# Design review: a nanobody against a Vibrio adhesin

The target was an adhesin from Vibrio, possibly a single domain of it, with this sequence: MLFYREVTMKYALLVTALIGFPALSSTTLTISCAEYGSDRYTYGATVTDTLLTYNENHNGNVTKGTSKVISIEQKPNYLRFITEEKGYNSVSKNVYELKDKVLTMNTVSTQGGEVIFSGGGQMSNACVVF

The starting design was a 125-residue nanobody (VHH): QVQLQESGGGLVQAGGSLRLSCTTSGFTLSSYTLSWFRQAPGEEREFVGAIFGKKGYTDYADSVKGRFTISRDNAKNTFYLQMNSLKTEDTAVYYCAASRRPFADTSDPDRYAYWGQGTQVTVSS

Structure prediction before any mutation:
Amino acid sequence: MLFYREVTMKYALLVTALIGFPALSSTTLTISCAEYGSDRYTYGATVTDTLLTYNENHNGNVTKGTSKVISIEQKPNYLRFITEEKGYNSVSKNVYELKDKVLTMNTVSTQGGEVIFSGGGQMSNACVVF
Amino acid sequence: QVQLQESGGGLVQAGGSLRLSCTTSGFTLSSYTLSWFRQAPGEEREFVGAIFGKKGYTDYADSVKGRFTISRDNAKNTFYLQMNSLKTEDTAVYYCAASRRPFADTSDPDRYAYWGQGTQVTVSS
């Protein structure tokens, strides 16, 4: 979503005082990971307060998808967000955390309320956020 | 290097049974989400079912629930599709697939990075 900022108001003091524009604030972050060598890995994603979209390539084997973002927290040199995915008979919550170029993802999946998978770890140590 | 290869396809009469195998190399089965898809001529690739997690939890498409069973043998690096009560509608090329990451939407083929070459299953009436 485009973010509108209040600008210099010398032109229209009355208009400035009457501007009822909602402050539209959206944050779109781009995550980029790239590891080169005999085992090549790339991960590209955009993250908003509602949506993760990603493309992952491991030695030419591509996966891609979207996930609903239910939580996002950003601090200097730190990003954490949680996605939720619904499958055929299961729901997964994925916690992504990026700090000091290291991106990790940890997943809890449930089926009928029972935890059926819990695990994860480092995706890459060569990541940046824009 | 991750590799998958299907075997066990063939011709079978309606009401019969067939067991497909997917032999894998280059990874530990219990660390991956493993699935079967199928594709009939002129149709889109269709999810059949998946097995995942250390306990081997499964998901199945509604069209195969109660008739098909996915299992795996971690010691043999092989997972299976047991197909019972086969119908002519089950005629398709069957593919095994694997994903290195867990995810809830096991039915989405875009989530799978590794695929076998496929094996034909033909169910005659």

All structures, and every gain, loss or lack of change described here, were estimated by computation rather than measured. Residues are numbered sequentially along each chain, not by an antibody convention.

The nanobody sat across the target's strands and an adjoining loop. In its CDR3, Arg100 and Arg101 formed salt bridges with target Glu56, Pro102 lay against target Phe117, and the Ala104 backbone hydrogen-bonded to target Glu85 and Ser92. Further along, Asp110 paired backbone to backbone with target Lys64, and Arg111 formed a salt bridge with target Glu85. Phe52 and Tyr57 of CDR2 covered target Ile116, while framework residues Phe47 and Ala61 joined CDR3 Ser107 around target Tyr88.

Each variant was made by substitution in the baseline, meaning the best binder so far, and was compared with it.

## CDR3 around target Glu85 and the Tyr88 loop

The first variant combined p.Ala104Leu and p.Arg111Leu and was predicted to be harmful. Binder Ala104 had fitted against target Glu85, Val91 and Ser92, and binder Arg111 had supplemented its salt bridge with hydrogen bonds to target Tyr54 and the Thr66 backbone. The variant could not be placed reliably on the target. Leucine cannot reproduce arginine's polar contacts and may have crowded the alanine site, but these effects were not separated. The starting design remained the baseline.

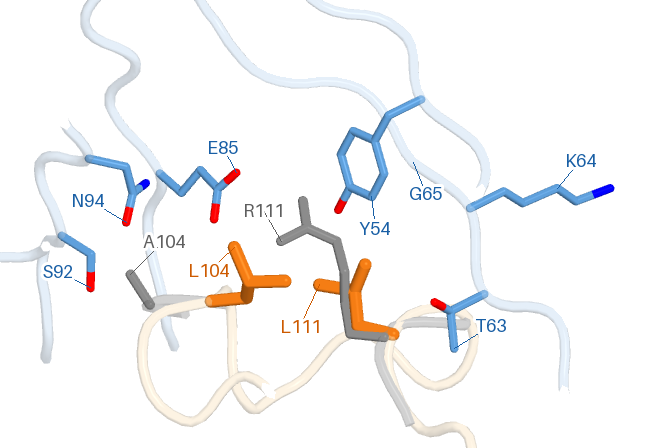
The p.Arg111Leu and p.Ala104Leu sites near target Tyr54, Glu85 and Ser92, with old side chains in gray, new ones in orange and target residues in blue. The close-ups each come from a single predicted structure, whose polar contacts are dashed; a bond that most other predictions lack is treated as absent in the text.

Together, p.Leu29Ser and p.Ser107Tyr were predicted to be helpful. Position 29 in CDR1 had no consistent target contact with either side chain. Binder position 107 touched target Tyr88 before and after, although a tyrosine ring plausibly offered it more surface than serine had. Elsewhere, binder Asp59 exchanged its hydrogen bond to target Gln111 for bonds to Asn89 and the Tyr88 and Asn89 backbones. Binder Arg101 lost its hydrogen bond to target Tyr41 and its packing against Glu56. Both substitutions were carried forward.

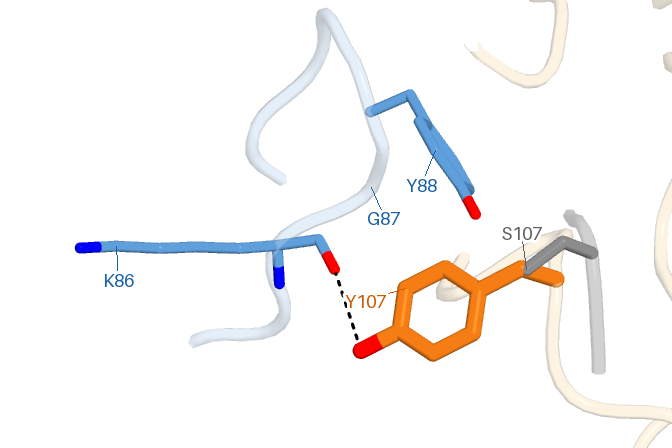
The p.Ser107Tyr substitution beside target Lys86, Gly87 and Tyr88.

Pairing p.Phe103Asp with the reversion p.Tyr107Ser was predicted to be harmful. In the baseline, binder Phe103 lay against target Ser90 and Ile116, and its backbone hydrogen-bonded to Ser92 and Ser109. Aspartate instead sat against target Glu85, bringing negative charges together, while binder Ser107 still touched target Tyr88. Binder Ala104 gained contacts with target Ser90, Val91 and Ser92, and binder Arg111 lost its packing against target Tyr54. Repulsion and the loss of either ring could all have contributed, and neither substitution was kept.

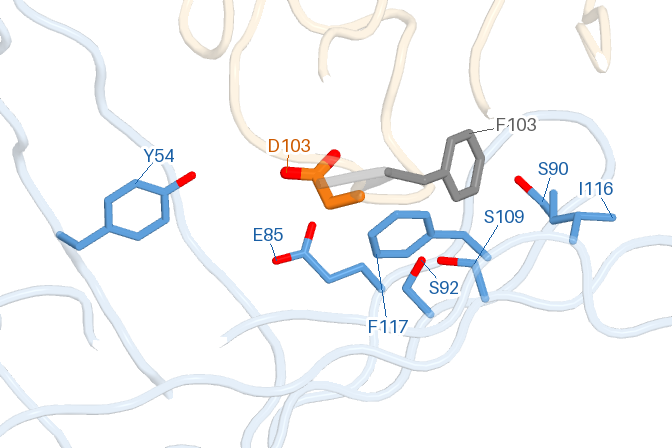
The p.Phe103Asp substitution among target Glu85, Ser90, Ser92, Ser109 and Ile116.

A variant carrying p.Asp110Pro and p.Arg111Asp was predicted to be very harmful. The original residues had held CDR3 along the target strand containing Lys64 and Thr66, and no dependable binding mode emerged without them. Proline lacks the amide hydrogen often needed for backbone pairing, and aspartate at 111 would face target Glu85 with a like charge. Either could have been responsible, and the baseline was unchanged.

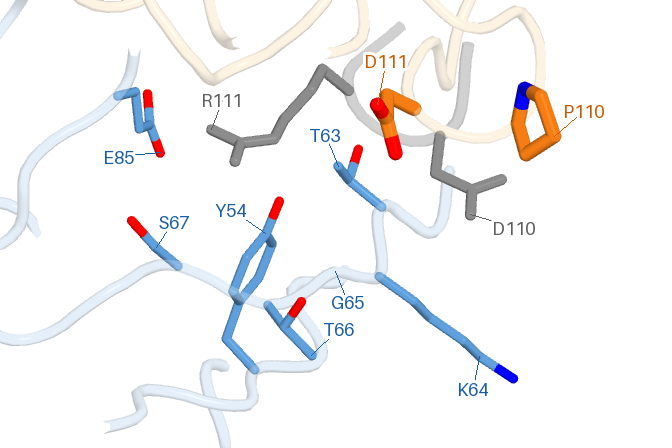
The p.Arg111Asp and p.Asp110Pro substitutions with target Tyr54, Lys64, Thr66 and Glu85.

## The Ile116 and Phe117 surface of the target

The combination of p.Tyr57Ile and p.Tyr114His was predicted to be harmful. Binder Tyr57 had rested on target Ile116 and hydrogen-bonded to Glu114, while binder Tyr114 had lain against target Asn61. Isoleucine keeps the nonpolar character but gives up the ring and hydroxyl. Because the variant's placement was uncertain, the contacts could not show which change mattered. Both were dropped.

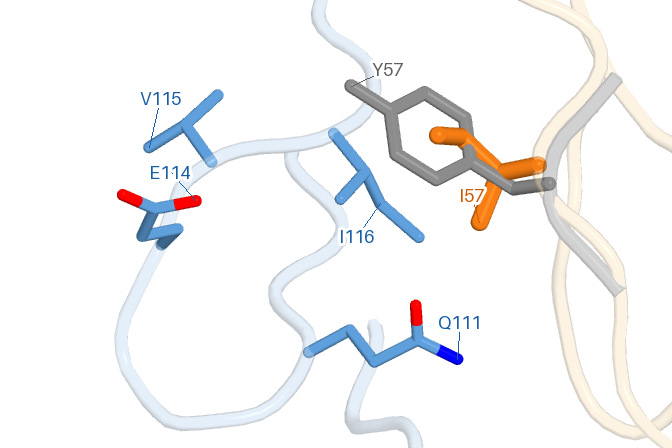
The p.Tyr57Ile substitution near target Gln111, Glu114 and Ile116.

On its own, p.Pro102Leu was predicted to be very harmful. Binder Pro102 had contacted target Met105 and Thr107 in this baseline, whereas the leucine variant yielded no trustworthy complex. Both residues are nonpolar, so side-chain shape or its influence on the CDR3 turn may have been the difficulty. Proline stayed in the baseline.

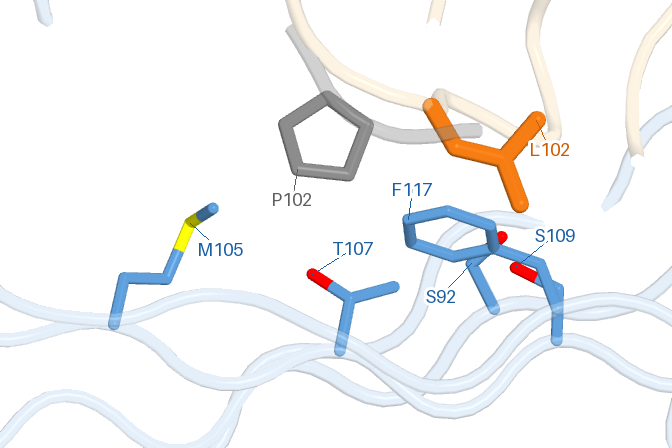
The p.Pro102Leu substitution with target Met105, Thr107 and Phe117.

## Charged positions of CDR3 and their surroundings

The single substitution p.Asp105Arg was predicted to be very helpful. Binder Asp105 had pressed against target Glu85, whereas arginine only grazed target Thr66, Glu85, Lys86 and Gly87. No firm salt bridge appeared, so the likely benefit was the exchange of a negative charge for a positive one near the glutamate. The gain came despite lost hydrogen bonds from the binder's Thr58 backbone to target Gln111, and from binder Asp59 to the target's Tyr88 and Asn89 backbones. Arg105 entered the baseline.

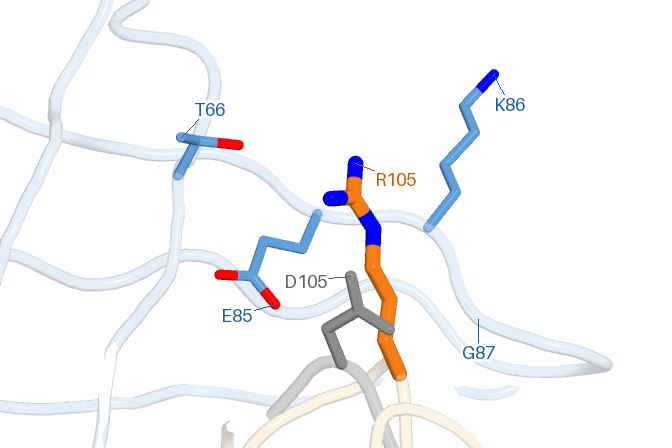
The p.Asp105Arg substitution beside target Thr66, Glu85, Lys86 and Gly87.

With p.Tyr57Leu and p.Arg100Ser, the predicted effect was very harmful. Binder Tyr57 had covered target Ile116, while binder Arg100 had no persistent partner in this baseline. The variant had no well-defined position on the target. An aliphatic residue may be a poor replacement for the ring at 57, as with isoleucine earlier, but an indirect role for Arg100 could not be excluded. Neither substitution was retained.

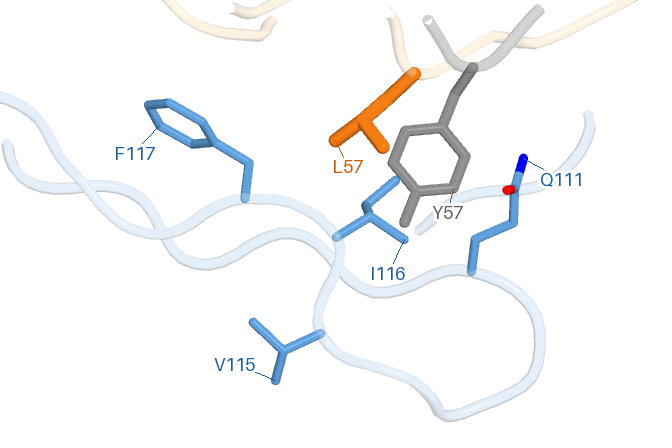
The p.Tyr57Leu substitution near target Gln111, Ile116 and Phe117.

Made alone, p.Asp110Arg was predicted to be very harmful. Binder Asp110 had lain against target Lys64 and hydrogen-bonded to it through the backbone, and with arginine the complex could not be modelled reliably. Arginine can in principle make the same backbone bond, which suggests that the side chain mattered, perhaps because a long positive group was unwelcome beside the lysine. Aspartate was kept.

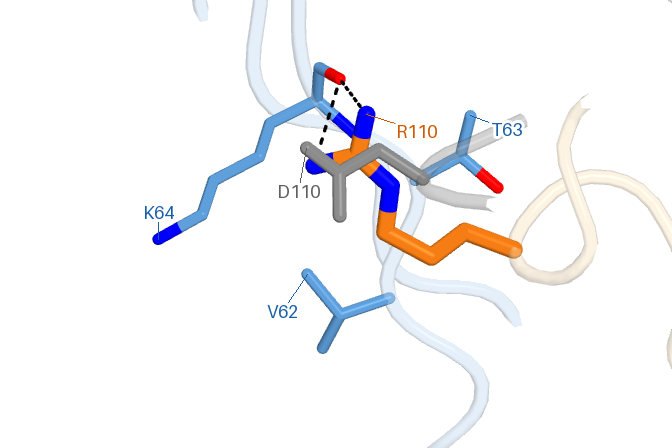
The p.Asp110Arg substitution alongside target Val62, Thr63 and Lys64.

The next variant, p.Arg101Gly, was predicted to be very harmful. Binder Arg101 had formed a salt bridge with target Glu56 and leaned on Met105. Glycine made no lasting contact, and a regained hydrogen bond from binder Arg111 to target Tyr54 did not compensate. The lost charge pair and packing probably explain the result, possibly along with a more flexible loop. The baseline retained Arg101.

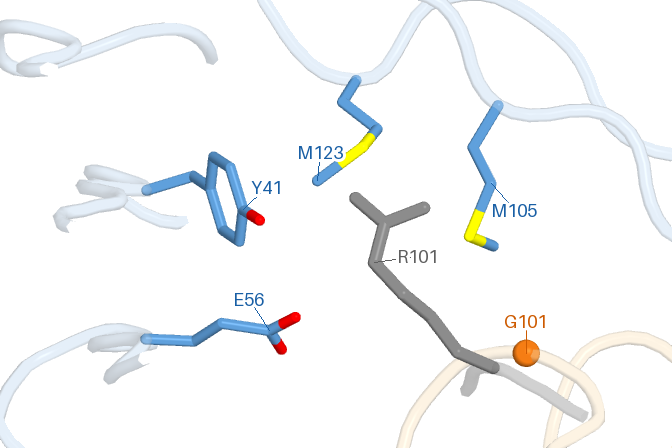
The p.Arg101Gly substitution with target Tyr41, Glu56, Met105 and Met123.

Reversing a charge with p.Arg105Glu was predicted to be harmful. Where the binder's arginine had lightly brushed the target, glutamate sat directly against target Glu85. The hydrogen bonds of binder Thr58 and Asp59 that had disappeared with arginine returned, but binder Ala104 lost its packing against target Glu85 and Lys86. This supported the inference that an acid at 105 is repelled here, and arginine stayed.

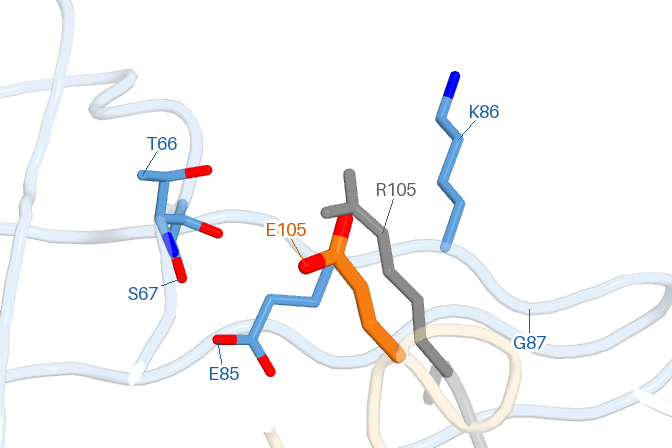
The p.Arg105Glu substitution near target Thr66, Glu85 and Lys86.

Introducing p.Ser31Gly with p.Arg111Tyr was predicted to be very harmful. Ser31 in CDR1 had touched target Phe117. Binder Arg111 had lain over target Gly65, hydrogen-bonded to the Thr66 backbone and paired with Glu85. No reliable arrangement was found for the variant. Tyrosine cannot supply that salt bridge, which fits the other replacements at 111, although each came with a second substitution. The pair was discarded.

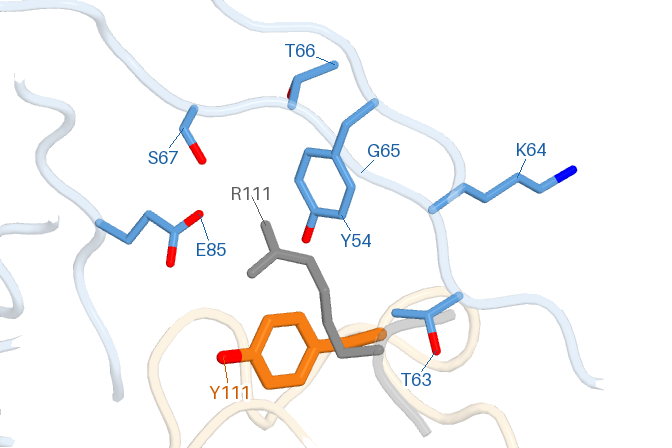
The p.Arg111Tyr substitution among target Tyr54, Gly65, Thr66 and Glu85.

For p.Asp110Lys with p.Tyr112Thr, the prediction was again very harmful. Binder Asp110 had paired with target Lys64, while binder Tyr112 had only skimmed target Val62 and Thr63. The variant's position was too uncertain to assign new contacts. A positive charge beside Lys64 was a plausible cause, as with arginine, though Tyr112 may also have supported the shape of CDR3. The baseline stood.

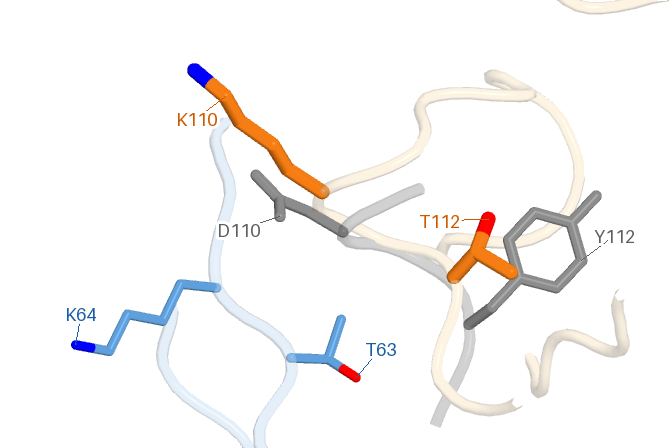
The p.Asp110Lys and p.Tyr112Thr substitutions beside target Thr63 and Lys64.

## CDR1 and CDR3 at target Phe117

A variant joining p.Ser31Asp and p.Pro102Ile was predicted to be helpful. Both binder positions touched target Phe117 before and after, although isoleucine did not keep proline's contact with target Thr107. Elsewhere, binder Arg100 gained a salt bridge with target Asp39. Isoleucine branches closer to the backbone than leucine and may have fitted the site better. However, the baseline had changed since leucine was tried and Asp31 arrived at the same time, so neither substitution could be credited alone. Both were carried forward.

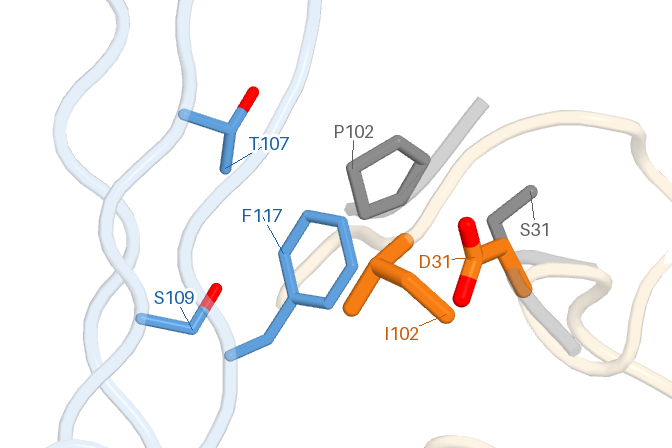
The p.Pro102Ile and p.Ser31Asp substitutions with target Thr107, Ser109 and Phe117.

## The target's Lys86 to Tyr88 segment and Lys64 strand

By itself, p.Arg105Pro was predicted to be very harmful. In this baseline, binder Arg105 hydrogen-bonded to the backbone of target Lys86. Proline lost that bond and rested against target Glu85, while binder Asp62 gained contact with target Tyr88. Avoiding an acid at 105 thus appeared insufficient: arginine's charge or hydrogen bonding probably contributed, and proline may also have strained the loop. Arginine was retained.

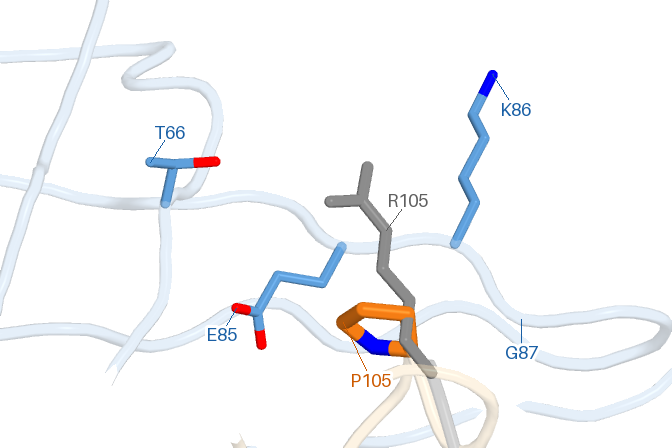
The p.Arg105Pro substitution beside target Thr66, Glu85, Lys86 and Gly87.

The reversion p.Tyr107Ser, now made alone, was predicted to be very harmful. Serine still touched target Tyr88, but binder Arg105 lost its hydrogen bond to the target's Lys86 backbone. This variant isolated the value of Tyr107, whose ring may both cover Tyr88 more fully and steady the neighbouring part of CDR3. Tyrosine remained in the baseline.

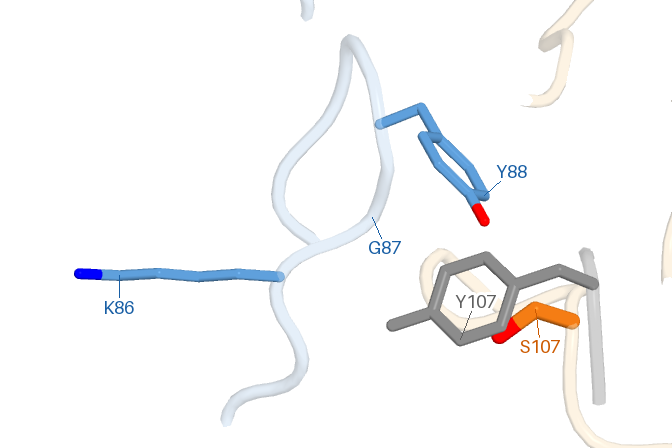
The p.Tyr107Ser substitution with target Lys86, Gly87 and Tyr88.

Combining p.Tyr57Asn with p.Arg105Pro was predicted to be very harmful. Binder Asn57 kept contact with target Ile116, but Pro105 lost the bond to target Lys86 and made only glancing contact with Gly87 and Ser90. Binder Ala104 also lost its packing against target Glu85, Lys86 and Val91. New contacts from binder Asp59 to the target's Asn89 backbone and from binder Arg111 to target Tyr54 did not make up the difference. Proline alone had already been costly, so the effect of asparagine remained unclear. Neither was adopted.

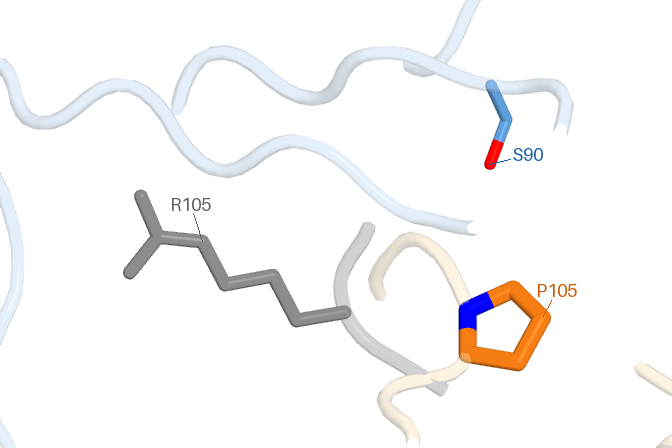
The p.Arg105Pro substitution near target Ser90, with the old binder superimposed on the new pose.

The pairing of p.Lys55Arg and p.Asp110Arg was predicted to be very harmful. Lys55 in CDR2 had made only marginal contact with target Glu114, whereas binder Asp110 had paired with target Lys64. No credible complex emerged. Arginine at 110 had behaved this way alone and could account for the result, so little was learned about position 55. Both substitutions were rejected.

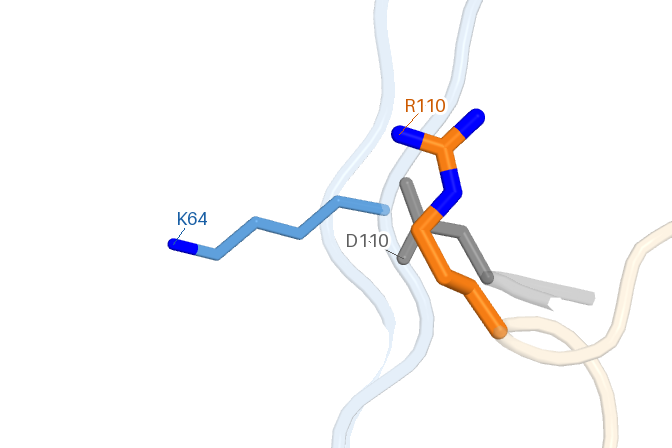
The p.Asp110Arg substitution next to target Lys64.

## The whole interface

The best design carried p.Leu29Ser, p.Ser31Asp, p.Pro102Ile, p.Asp105Arg and p.Ser107Tyr. Together they were predicted to be very helpful relative to the start, and the interface was modelled with confidence.

Its sequence was: QVQLQESGGGLVQAGGSLRLSCTTSGFTSSDYTLSWFRQAPGEEREFVGAIFGKKGYTDYADSVKGRFTISRDNAKNTFYLQMNSLKTEDTAVYYCAASRRIFARTYDPDRYAYWGQGTQVTVSS

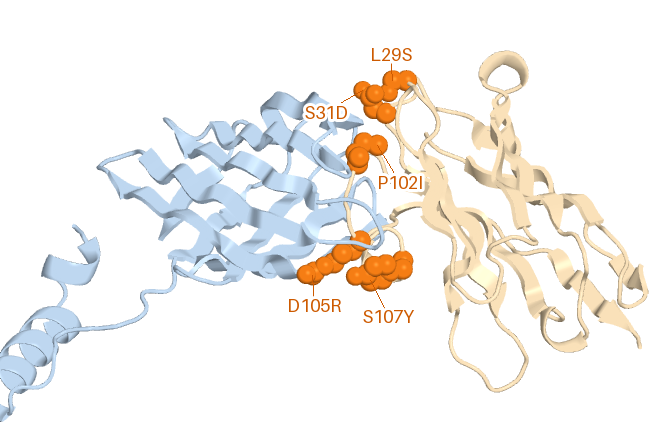
The whole final complex, with the target in pale blue, the binder in pale orange and side chains that differ from the start as orange spheres.

The predictions favored a binder whose CDR3 complemented the target's charges. That meant Arg101 against target Glu56, Arg111 against target Glu85, Arg105 reaching the target's Lys86 backbone, and Asp110 paired along target Lys64. Single substitutions supported positions 101, 105 and 110, while the case for 111 rested on its contacts and on paired substitutions.

They also favored tyrosine at binder position 107, covering target Tyr88 together with framework Phe47. On less direct evidence, they favored keeping aromatic residues at binder positions 57 and 103 near target Ile116, a small residue at 104 near target Ser92, and Asp31 with Ile102 as a pair at target Phe117.

The binder changes they disfavored were an acid or proline at 105, a positive charge at 110, glycine at 101, leucine at 102 and serine at 107. Paired substitutions also cautioned against an acid at 103, proline at 110 and the loss of Arg111. Across these positions, the predictions most consistently favored keeping negative side chains away from target Glu85 and positive ones away from target Lys64.